# Fitting a minibinder to a HEPN domain

How can a small protein hold on to a helical surface that mixes aromatic, aliphatic and charged side chains? Covering nonpolar groups releases water, but burying polar ones costs energy unless they find new partners. Here the surface belongs to an Apea-like HEPN domain-containing protein from Parabacteroides, and the binder has 66 residues.

Target sequence: MYKSEDGYIRYFYRIIGQWESMETTFKSYVRVGEWFINNKKIELSRIPEEHRIGDEEVDIMFLEKAVYNSSLIYLFSQFEYYINNLRIEIEKLYAKPYEKKDCRDIIKGELGNIYRISKVSTDSSKLLKTKWHKISLYKRIRNKFVHSNGLTNEIDLVNEVLEQLENEIKIIRSNDEYFEFLLSKDFLFKIVDDMRIFLNELMKLVYENKK

Starting binder: DDDDDDDDDDEEERFRIPGLMNLLMKIFVALGQKAKKGNPNVEKKVETLFIAVVAAILAYAERYGD

Modelled complex:
């Protein structure tokens, strides 16, 4: 514990510090967004229904979804950015030439590049494999918010989320064909924590494999 | 999902943009904390900036998502 964990922390101190700053900012954004939405709900509750113009509840629902959707999307954009930065630092650690390979999935692409350089993959430890499985599932959920407003008709995805994330995220039936993922602050905070644990384990294994 | 014309320029811009988004996010958080203290003029500015930040994040995901 002492030797390996301390060494990688010192070597990757800039990436670790930058991630912690981003994580703090992200959690504050979600909390401010939640506060903002709760204020809107309180303001609406003070207006008698007979005086409402009719769009206020829909507007609040849109803003609430926008807070959590933008948070999830932002978080994955940051995860992509930090994995790319980590790959660059691993090139320096190993002093190896890097040849970029095309990949639609930036995260998978950079993990592949890290494997080619360091021989560390998502299978290199149980913790890394477990966290990668969860992060991959979170990304499939995120993709539904990018393309489908949080809706899915993919029963296999719904079943896997219910099996793996049962107490972390709620799913409701939207209609006969579609299910909707209901994001929450606690779920978003779980994702960023899992990402931090994944990145730290990856940095540790890469550093140890270099010696 | 289009991999036919995306060059190194798009990819560099993609990673530069998350840095700018992080700066905007920090500004939004700072204004939001001031709004929590009950200043209604700051609260309106926070709402406007929030909508702009959300729009920018969603546009980024539309262009560079997947």
């Amino acid at each position: 514990m002492y030797k390996s964990e301390d060494g990688y922390i010192r070597y990757f101190y800039r990436i670790i510090g930058q991630w912690e700053s981003m994580e703090t900012t992200f959690k504050s954004y979600v909390r401010v967004g939640e506060w903002f939405i709760n204020n809107k709900k309180i303001e609406l509750s003070r207006i008698p229904e007979e005086h409402r113009i009719g769009d206020e509840e829909v507007d609040i629902m849109f803003l609430e979804k926008a807070v959590y959707n933008s948070s999830l999307i932002y978080l994955f954009s940051q995860f992509e950015y930090y994995i790319n930065n980590l790959r660059i630092e691993i090139e320096k650690l190993y002093a190896k030439p890097y040849e970029k390979k095309d990949c639609r999935d930036i995260i998978k692409g950079e993990l592949g590049n890290i494997y080619r350089i360091s021989k560390v993959s998502t299978d290199s430890s149980k913790l890394l494999k477990t966290k990668w499985h969860k992060i991959s599932l979170y990304k499939r959920i995120r993709n539904k918010f990018v393309h489908s407003n949080g809706l899915t008709n993919e029963i296999d995805l719904v079943n896997e989320v219910l099996e793996q994330l049962e107490n972390e995220i709620k799913i409701i039936r939207s209609n006969d064909e579609y299910f909707e993922f209901l994001l929450s602050k606690d779920f978003l905070f779980k994702i960023v924590d899992d990402m931090r644990i994944f990145l730290n384990e990856l940095m540790k294994l890469v550093y140890e494999n270099k010696k | 999902d289009d991999d036919d014309d995306d060059d190194d320029d798009d990819e560099e811009e993609r990673f530069r943009i998350p840095g700018l988004m992080n700066l905007l996010m920090k500004i939004f958080v700072a204004l939001g904390q001031k709004a929590k203290k009950g200043n209604p003029n700051v609260e309106k500015k926070v709402e406007t900036l929030f909508i702009a930040v959300v729009a920018a994040i969603l546009a980024y995901a539309e262009r560079y998502g997947d």

All structures and binding effects here are computed rather than measured, so they may be mistaken. Each round mutates the binder and is compared with the running best, initially the starting design, which the model cannot place reliably on the target.

## Round 1: F50L and V53A

Problem: What do two smaller side chains in helix 2 do?

Solution: F50L with V53A ranks about the same and is not kept. L50 rests against target Y29, F36 and V67, while A53 has no consistent partner. These contacts bring no evident advantage.

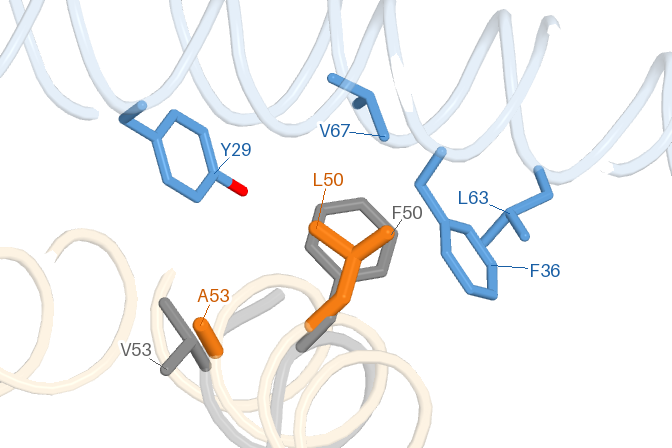
F50L and V53A near target Y29, F36, L63 and V67, with old side chains gray, new ones orange and target residues blue. Each close-up shows one of several predicted models, with close polar atoms joined by dashes; the text goes by what most predictions agree on, which may be fewer bonds.

## Round 2: M21Y, L58V and A61L

Problem: How does a new ring in helix 1 fare alongside resized nonpolar residues in helix 2?

Solution: M21Y, L58V and A61L are computed to be unfavorable. The binder's placement stays uncertain, so contacts cannot explain why.

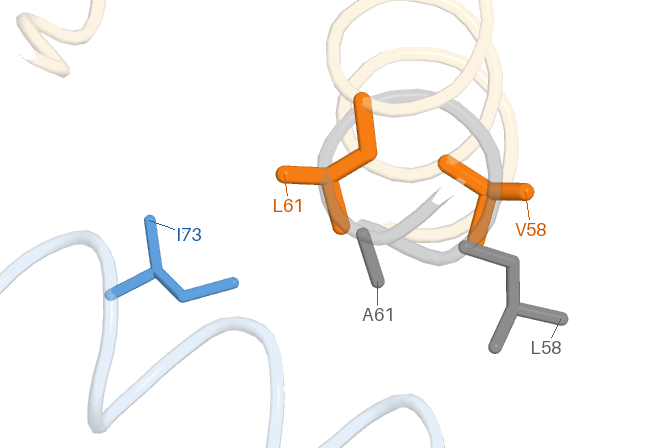
A61L and L58V near target I73, with the old binder overlaid on the new pose.

## Round 3: A35W and F50W

Problem: What follows from putting a tryptophan in each helix?

Solution: A35W and F50W leave predicted binding about level and are set aside. Binder W35 meets target W35, F36 and N39. Binder W50 hydrogen-bonds to target Y29 and lies among target Y29, F36, I37, L63 and V67. The chemistry looks suitable, leaving the lack of gain unexplained.

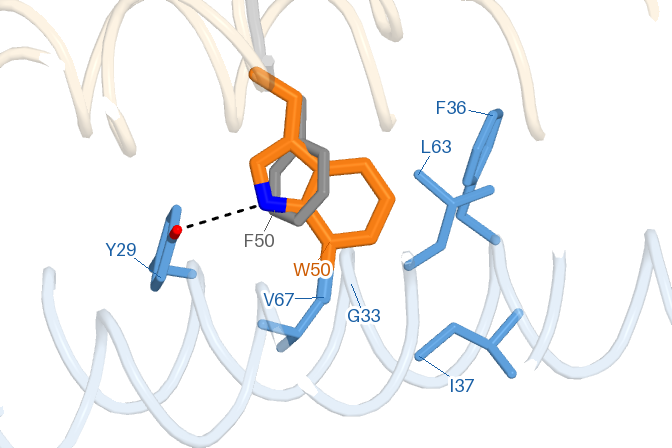
F50W with target Y29, G33, F36, I37, L63 and V67.

## Round 4: D1E, F28Y and V54I

Problem: How do conservative mutations at the N-terminus and in both helices compare?

Solution: With D1E, F28Y and V54I, the design ranks much as before. The added methylenes and hydroxyl yield no dependable binding arrangement.

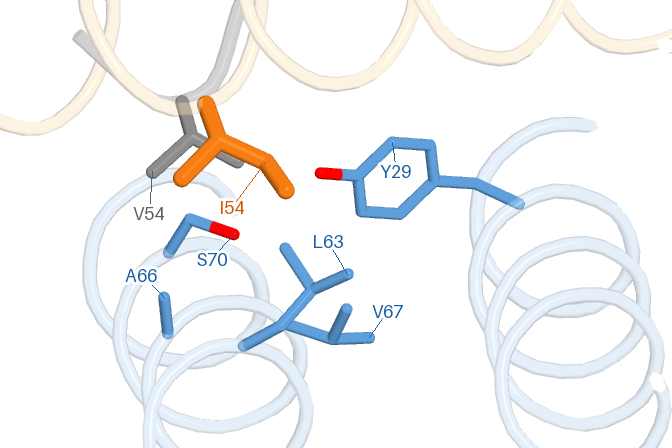
V54I beside target Y29, L63, A66, V67 and S70.

## Round 5: F15H and V29L

Problem: What if helix 1 takes a more polar ring and a longer aliphatic side chain?

Solution: F15H and V29L are computed to be roughly neutral. Where the binder sits remains unresolved.

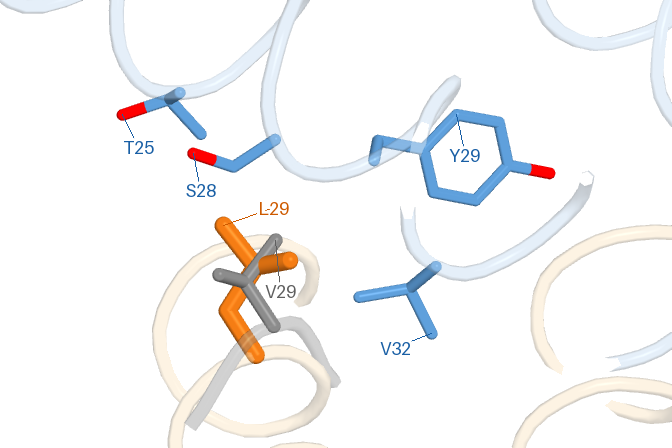
V29L near target T25, S28, Y29 and V32.

## Round 6: D3G and I57L

Problem: What comes of removing a tail charge and moving a side-chain branch in helix 2?

Solution: By the model, D3G with I57L is about as likely to bind as the start. Neither design offers trustworthy contacts.

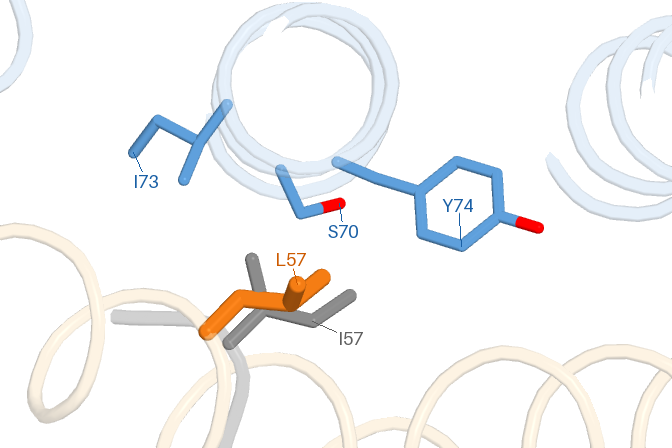
I57L with target S70, I73 and Y74.

## Round 7: E11L, R14L and Q33R

Problem: What happens when helix 1 trades two charges for leucines and gains an arginine farther along?

Solution: E11L, R14L and Q33R are predicted to weaken binding. With no reliable placement, the cause stays open.

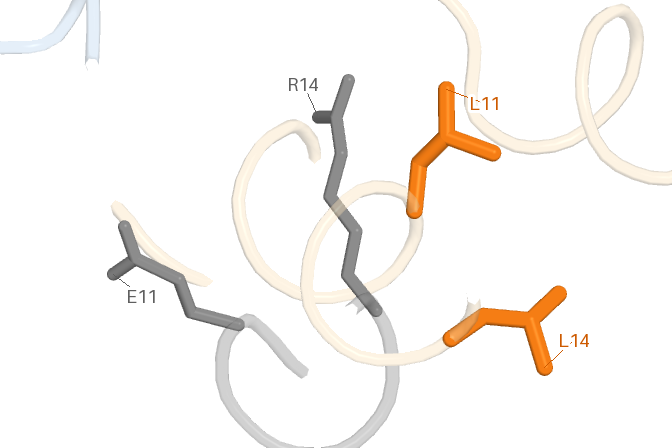
R14L and E11L, with the old binder overlaid on the new pose and no target residue within drawing range.

## Round 8: I57Y and D66T

Problem: How does a phenol in helix 2 combine with an uncharged side chain at the C-terminus?

Solution: I57Y with D66T ranks worse. The modelled complex is too uncertain to implicate either mutation.

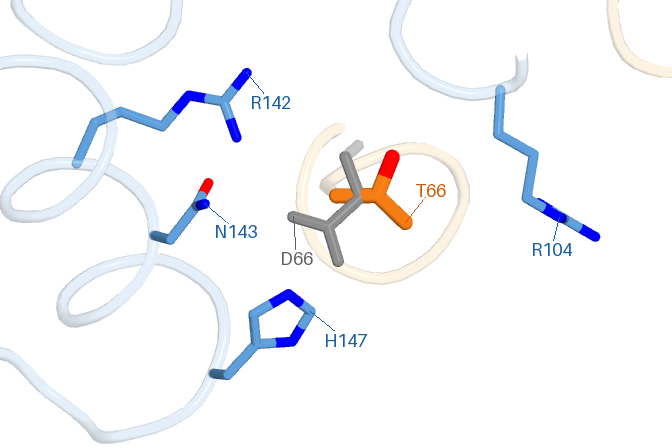
D66T near target R104, R142, N143 and H147.

## Round 9: E11D, R14E and I57V

Problem: What does a charge reversal in helix 1 do, together with two shortened side chains?

Solution: E11D, R14E and I57V make binding less likely, by the model. As in round 7, binder R14 is lost, a possible common cause that these unsettled structures cannot confirm.

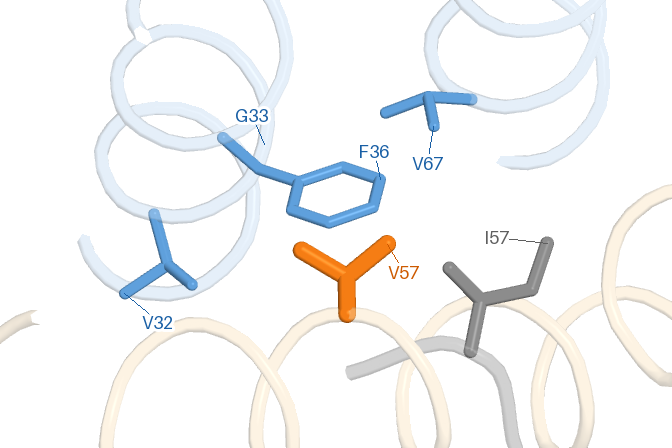
I57V near target V32, G33, F36 and V67, with the old binder overlaid on the new pose.

## Round 10: M25Q and D66H

Problem: What if helix 1 gains an amide and the chain ends in histidine?

Solution: The pair M25Q and D66H is computed to be unfavorable, again without interpretable contacts. The start remains the running best.

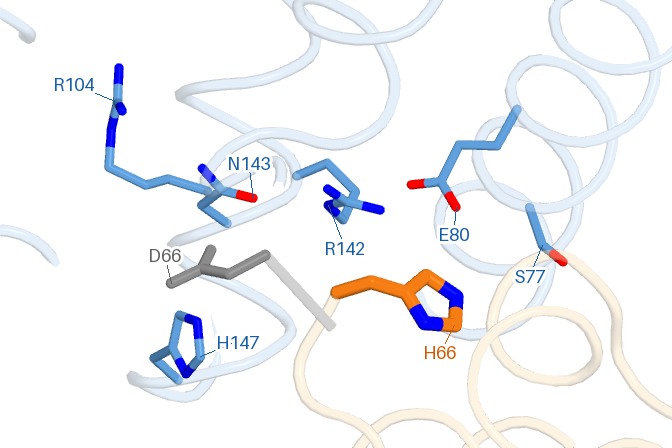
D66H with target S77, E80, R104, R142, N143 and H147.

## Round 11: K36M and G65L

Problem: How do nonpolar side chains fare late in helix 1 and in the C-terminal loop?

Solution: K36M and G65L are predicted to strengthen binding, and both enter the running best. The binder now has a defined position, with M36 against target V32 and W35, and L65 against target R142 and V146. Covering two separate patches plausibly anchors it, though neither mutation is tested alone.

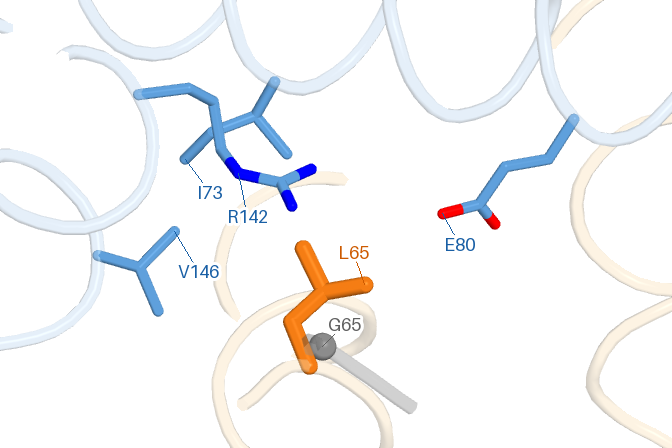
G65L beside target I73, E80, R142 and V146.

## Round 12: M21R, E47R and Y60R

Problem: What do three arginines do along the interface?

Solution: M21R, E47R and Y60R rank far worse, and the defined placement disappears. In the running best, M21 touches target Y74, E47 contacts target F36 and forms a salt bridge with target K40, and Y60 lies on target S77 while hydrogen-bonding to target E80. Likely costs include burying a charge at 21 and facing a lysine with another cation at 47.

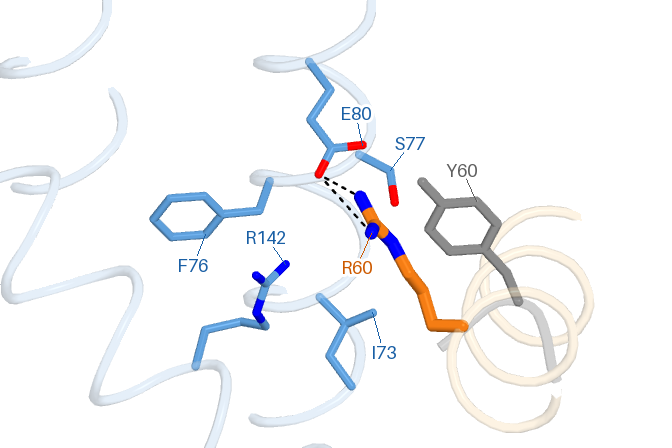
Y60R with target I73, F76, S77, E80 and R142.

## Round 13: R14M, F28Y and A35F

Problem: What if helix 1 loses a charge and gains a hydroxyl and a ring?

Solution: R14M, F28Y and A35F are predicted to weaken binding greatly, leaving the binder's position uncertain. Beforehand, R14 pairs with target E80 and leans on target I106, F28 covers target Y29 and V32, and A35 touches target W35. Methionine cannot form a salt bridge, making R14M a reasonable suspect.

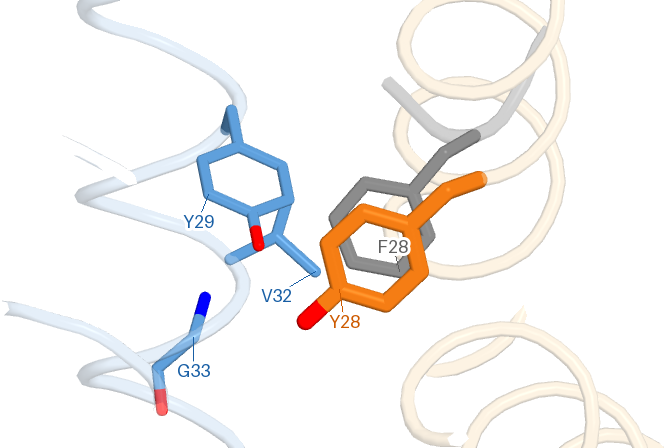
F28Y near target Y29, V32 and G33.

## Round 14: F15H and A35F

Problem: How do these two helix 1 mutations behave together?

Solution: F15H with A35F ranks about the same and is not adopted. Position 15 still meets target N84, and position 35 still meets target W35. Binder K26 gains contact with target T25, while binder E43 leaves target W35. Tolerance of A35F here adds to the suspicion about R14M.

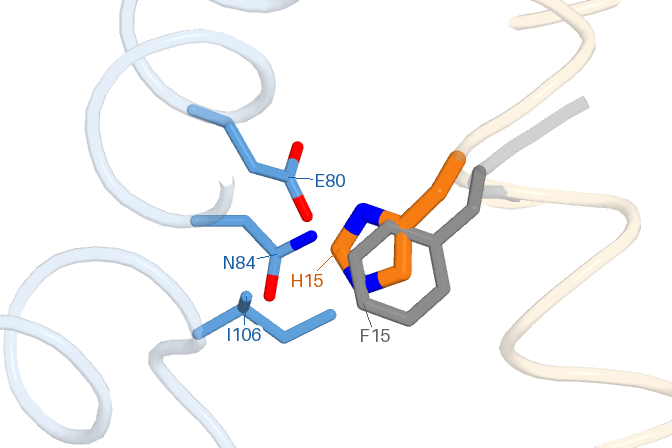
F15H beside target E80, N84 and I106.

## Round 15: P18L, L58N and D66H

Problem: What follows from replacing a helix 1 proline, a helix 2 leucine and the terminal aspartate?

Solution: With P18L, L58N and D66H, the design is far more likely to bind, by the model, and becomes the running best. L18 keeps proline's contacts with target S77 and Y81 but loses a backbone hydrogen bond to target Q78, which now bonds with binder N22. Binder V53 gains target Y29, and binder M25 loses target T25.

Position 58 only grazes target I73, before and after. D66 skims target R104, N143 and H147, and H66 just the last. These modest shifts hardly explain so large a gain. Removing proline may steady the helix, but no variant isolates that effect.

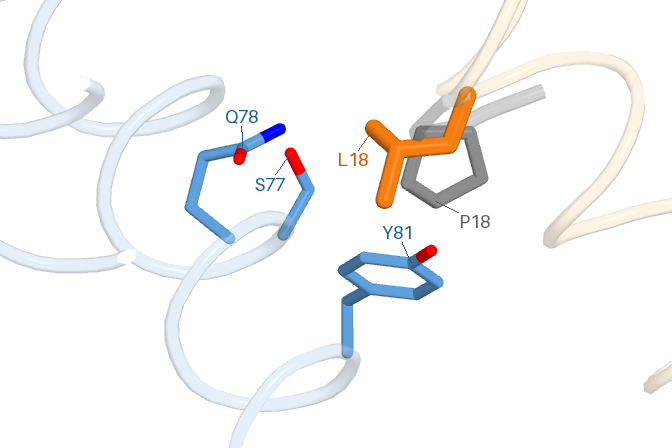
P18L with target S77, Q78 and Y81.

## Round 16: R14H and V46E

Problem: How do a histidine in helix 1 and a glutamate in helix 2 fare?

Solution: R14H and V46E are computed to be strongly unfavorable and are dropped. H14 scarcely reaches target E80, giving up arginine's salt bridge and its contact with target I106. E46 loses valine's hold on target F36. Binder F15, Q33 and I57 also part from target N84, S28 and Y74, respectively, although binder V42 gains target W35. Histidine is probably too short and too weakly charged, and a carboxylate suits a phenyl ring poorly.

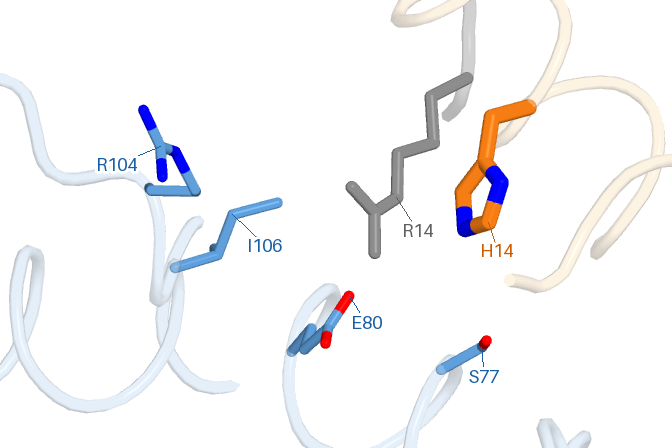
R14H near target S77, E80, R104 and I106.

## Round 17: F28Y and L65W

Problem: What do a hydroxyl in helix 1 and an indole in the C-terminal loop do?

Solution: F28Y with L65W ranks better, and both are carried forward. W65 keeps leucine's contacts with target R142 and V146 and adds target I73, F76, S77 and E80. It also hydrogen-bonds to target E80 and makes a backbone hydrogen bond with target H147. Y28 retains target Y29 and V32 but loses target F36, while binder F50 and A61 leave target Y29 and I73, respectively. Tryptophan's broad ring and polar NH make it the likelier contributor.

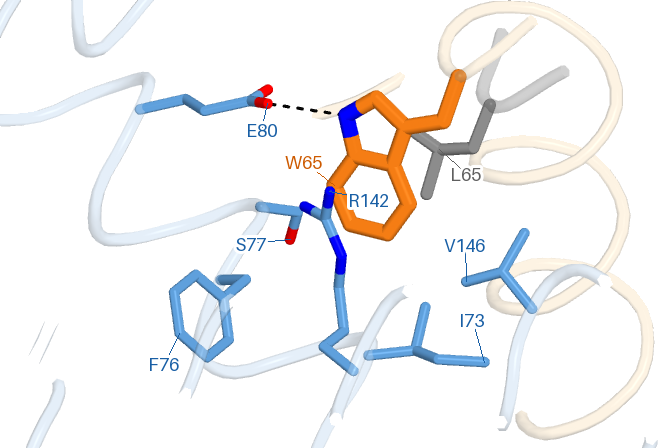
L65W among target I73, F76, S77, E80, R142 and V146.

## Round 18: V53A and W65L

Problem: What happens with alanine in helix 2 and leucine back in the loop?

Solution: V53A and W65L are predicted to weaken binding sharply, so the running best stands. L65 retains only target R142 and V146, without tryptophan's hydrogen bonds, and A53 merely brushes target Y29, on which valine rests. Binder V46 and F50 lose target F36 and L63, respectively, and binder E43 approaches the like-charged target E43.

A new hydrogen bond from binder Y28 to the target G33 backbone and a salt bridge from binder E47 to target K40 do not compensate. The result supports a role for W65, though V53A may share the cost.

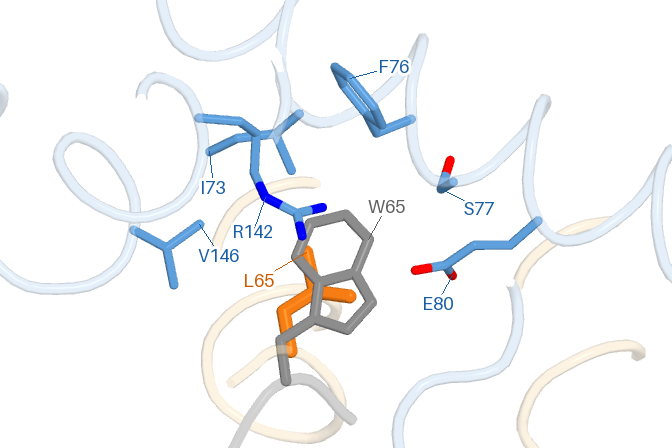
W65L among target I73, F76, S77, E80, R142 and V146.

## What this target wants from a binder

The overall best comes from round 17. It carries P18L, F28Y, K36M, L58N, G65W and D66H, ranks far better than the start, and has a confidently predicted interface.

Final binder: DDDDDDDDDDEEERFRILGLMNLLMKIYVALGQKAMKGNPNVEKKVETLFIAVVAAINAYAERYWH

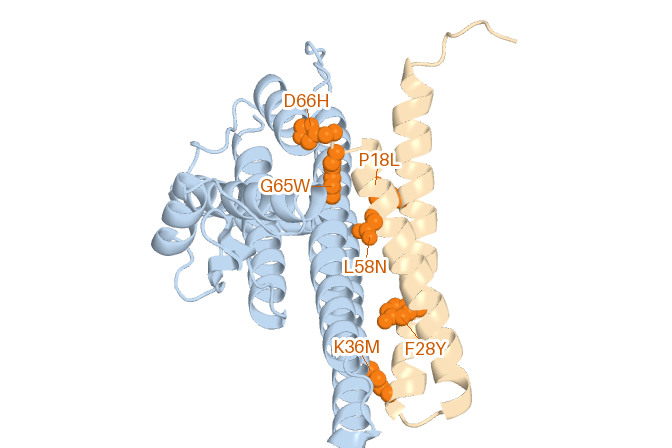
The whole final complex, with the target pale blue, the binder pale orange and side chains that differ from the start as orange spheres.

The predictions favor a long nonpolar face built from both helices. In helix 1, binder M25, Y28, V29, A35 and M36 cover the patch around target Y29, V32 and W35, while binder F15, L18 and M21 cover target Y81 and Y74. In helix 2, binder V46 meets target F36, F50 meets target L63, A66 and V67, V53 meets target Y29, and I57 meets target S70, I73 and Y74.

They also favor partners for polar groups. Target E80 takes a salt bridge from the long, positive binder R14 and hydrogen bonds from binder Y60 and W65. The amides of binder N22 and Q33 bond to target Y74 and Q78, and to target S28, respectively. At position 65, a large aromatic hydrogen-bond donor appears to suit the mixed pocket.

The predictions disfavor designs that replace R14, put charges at nonpolar positions 21 and 46, or shrink positions 53 and 65 together. Since every round combines mutations, these preferences for individual positions remain inferences.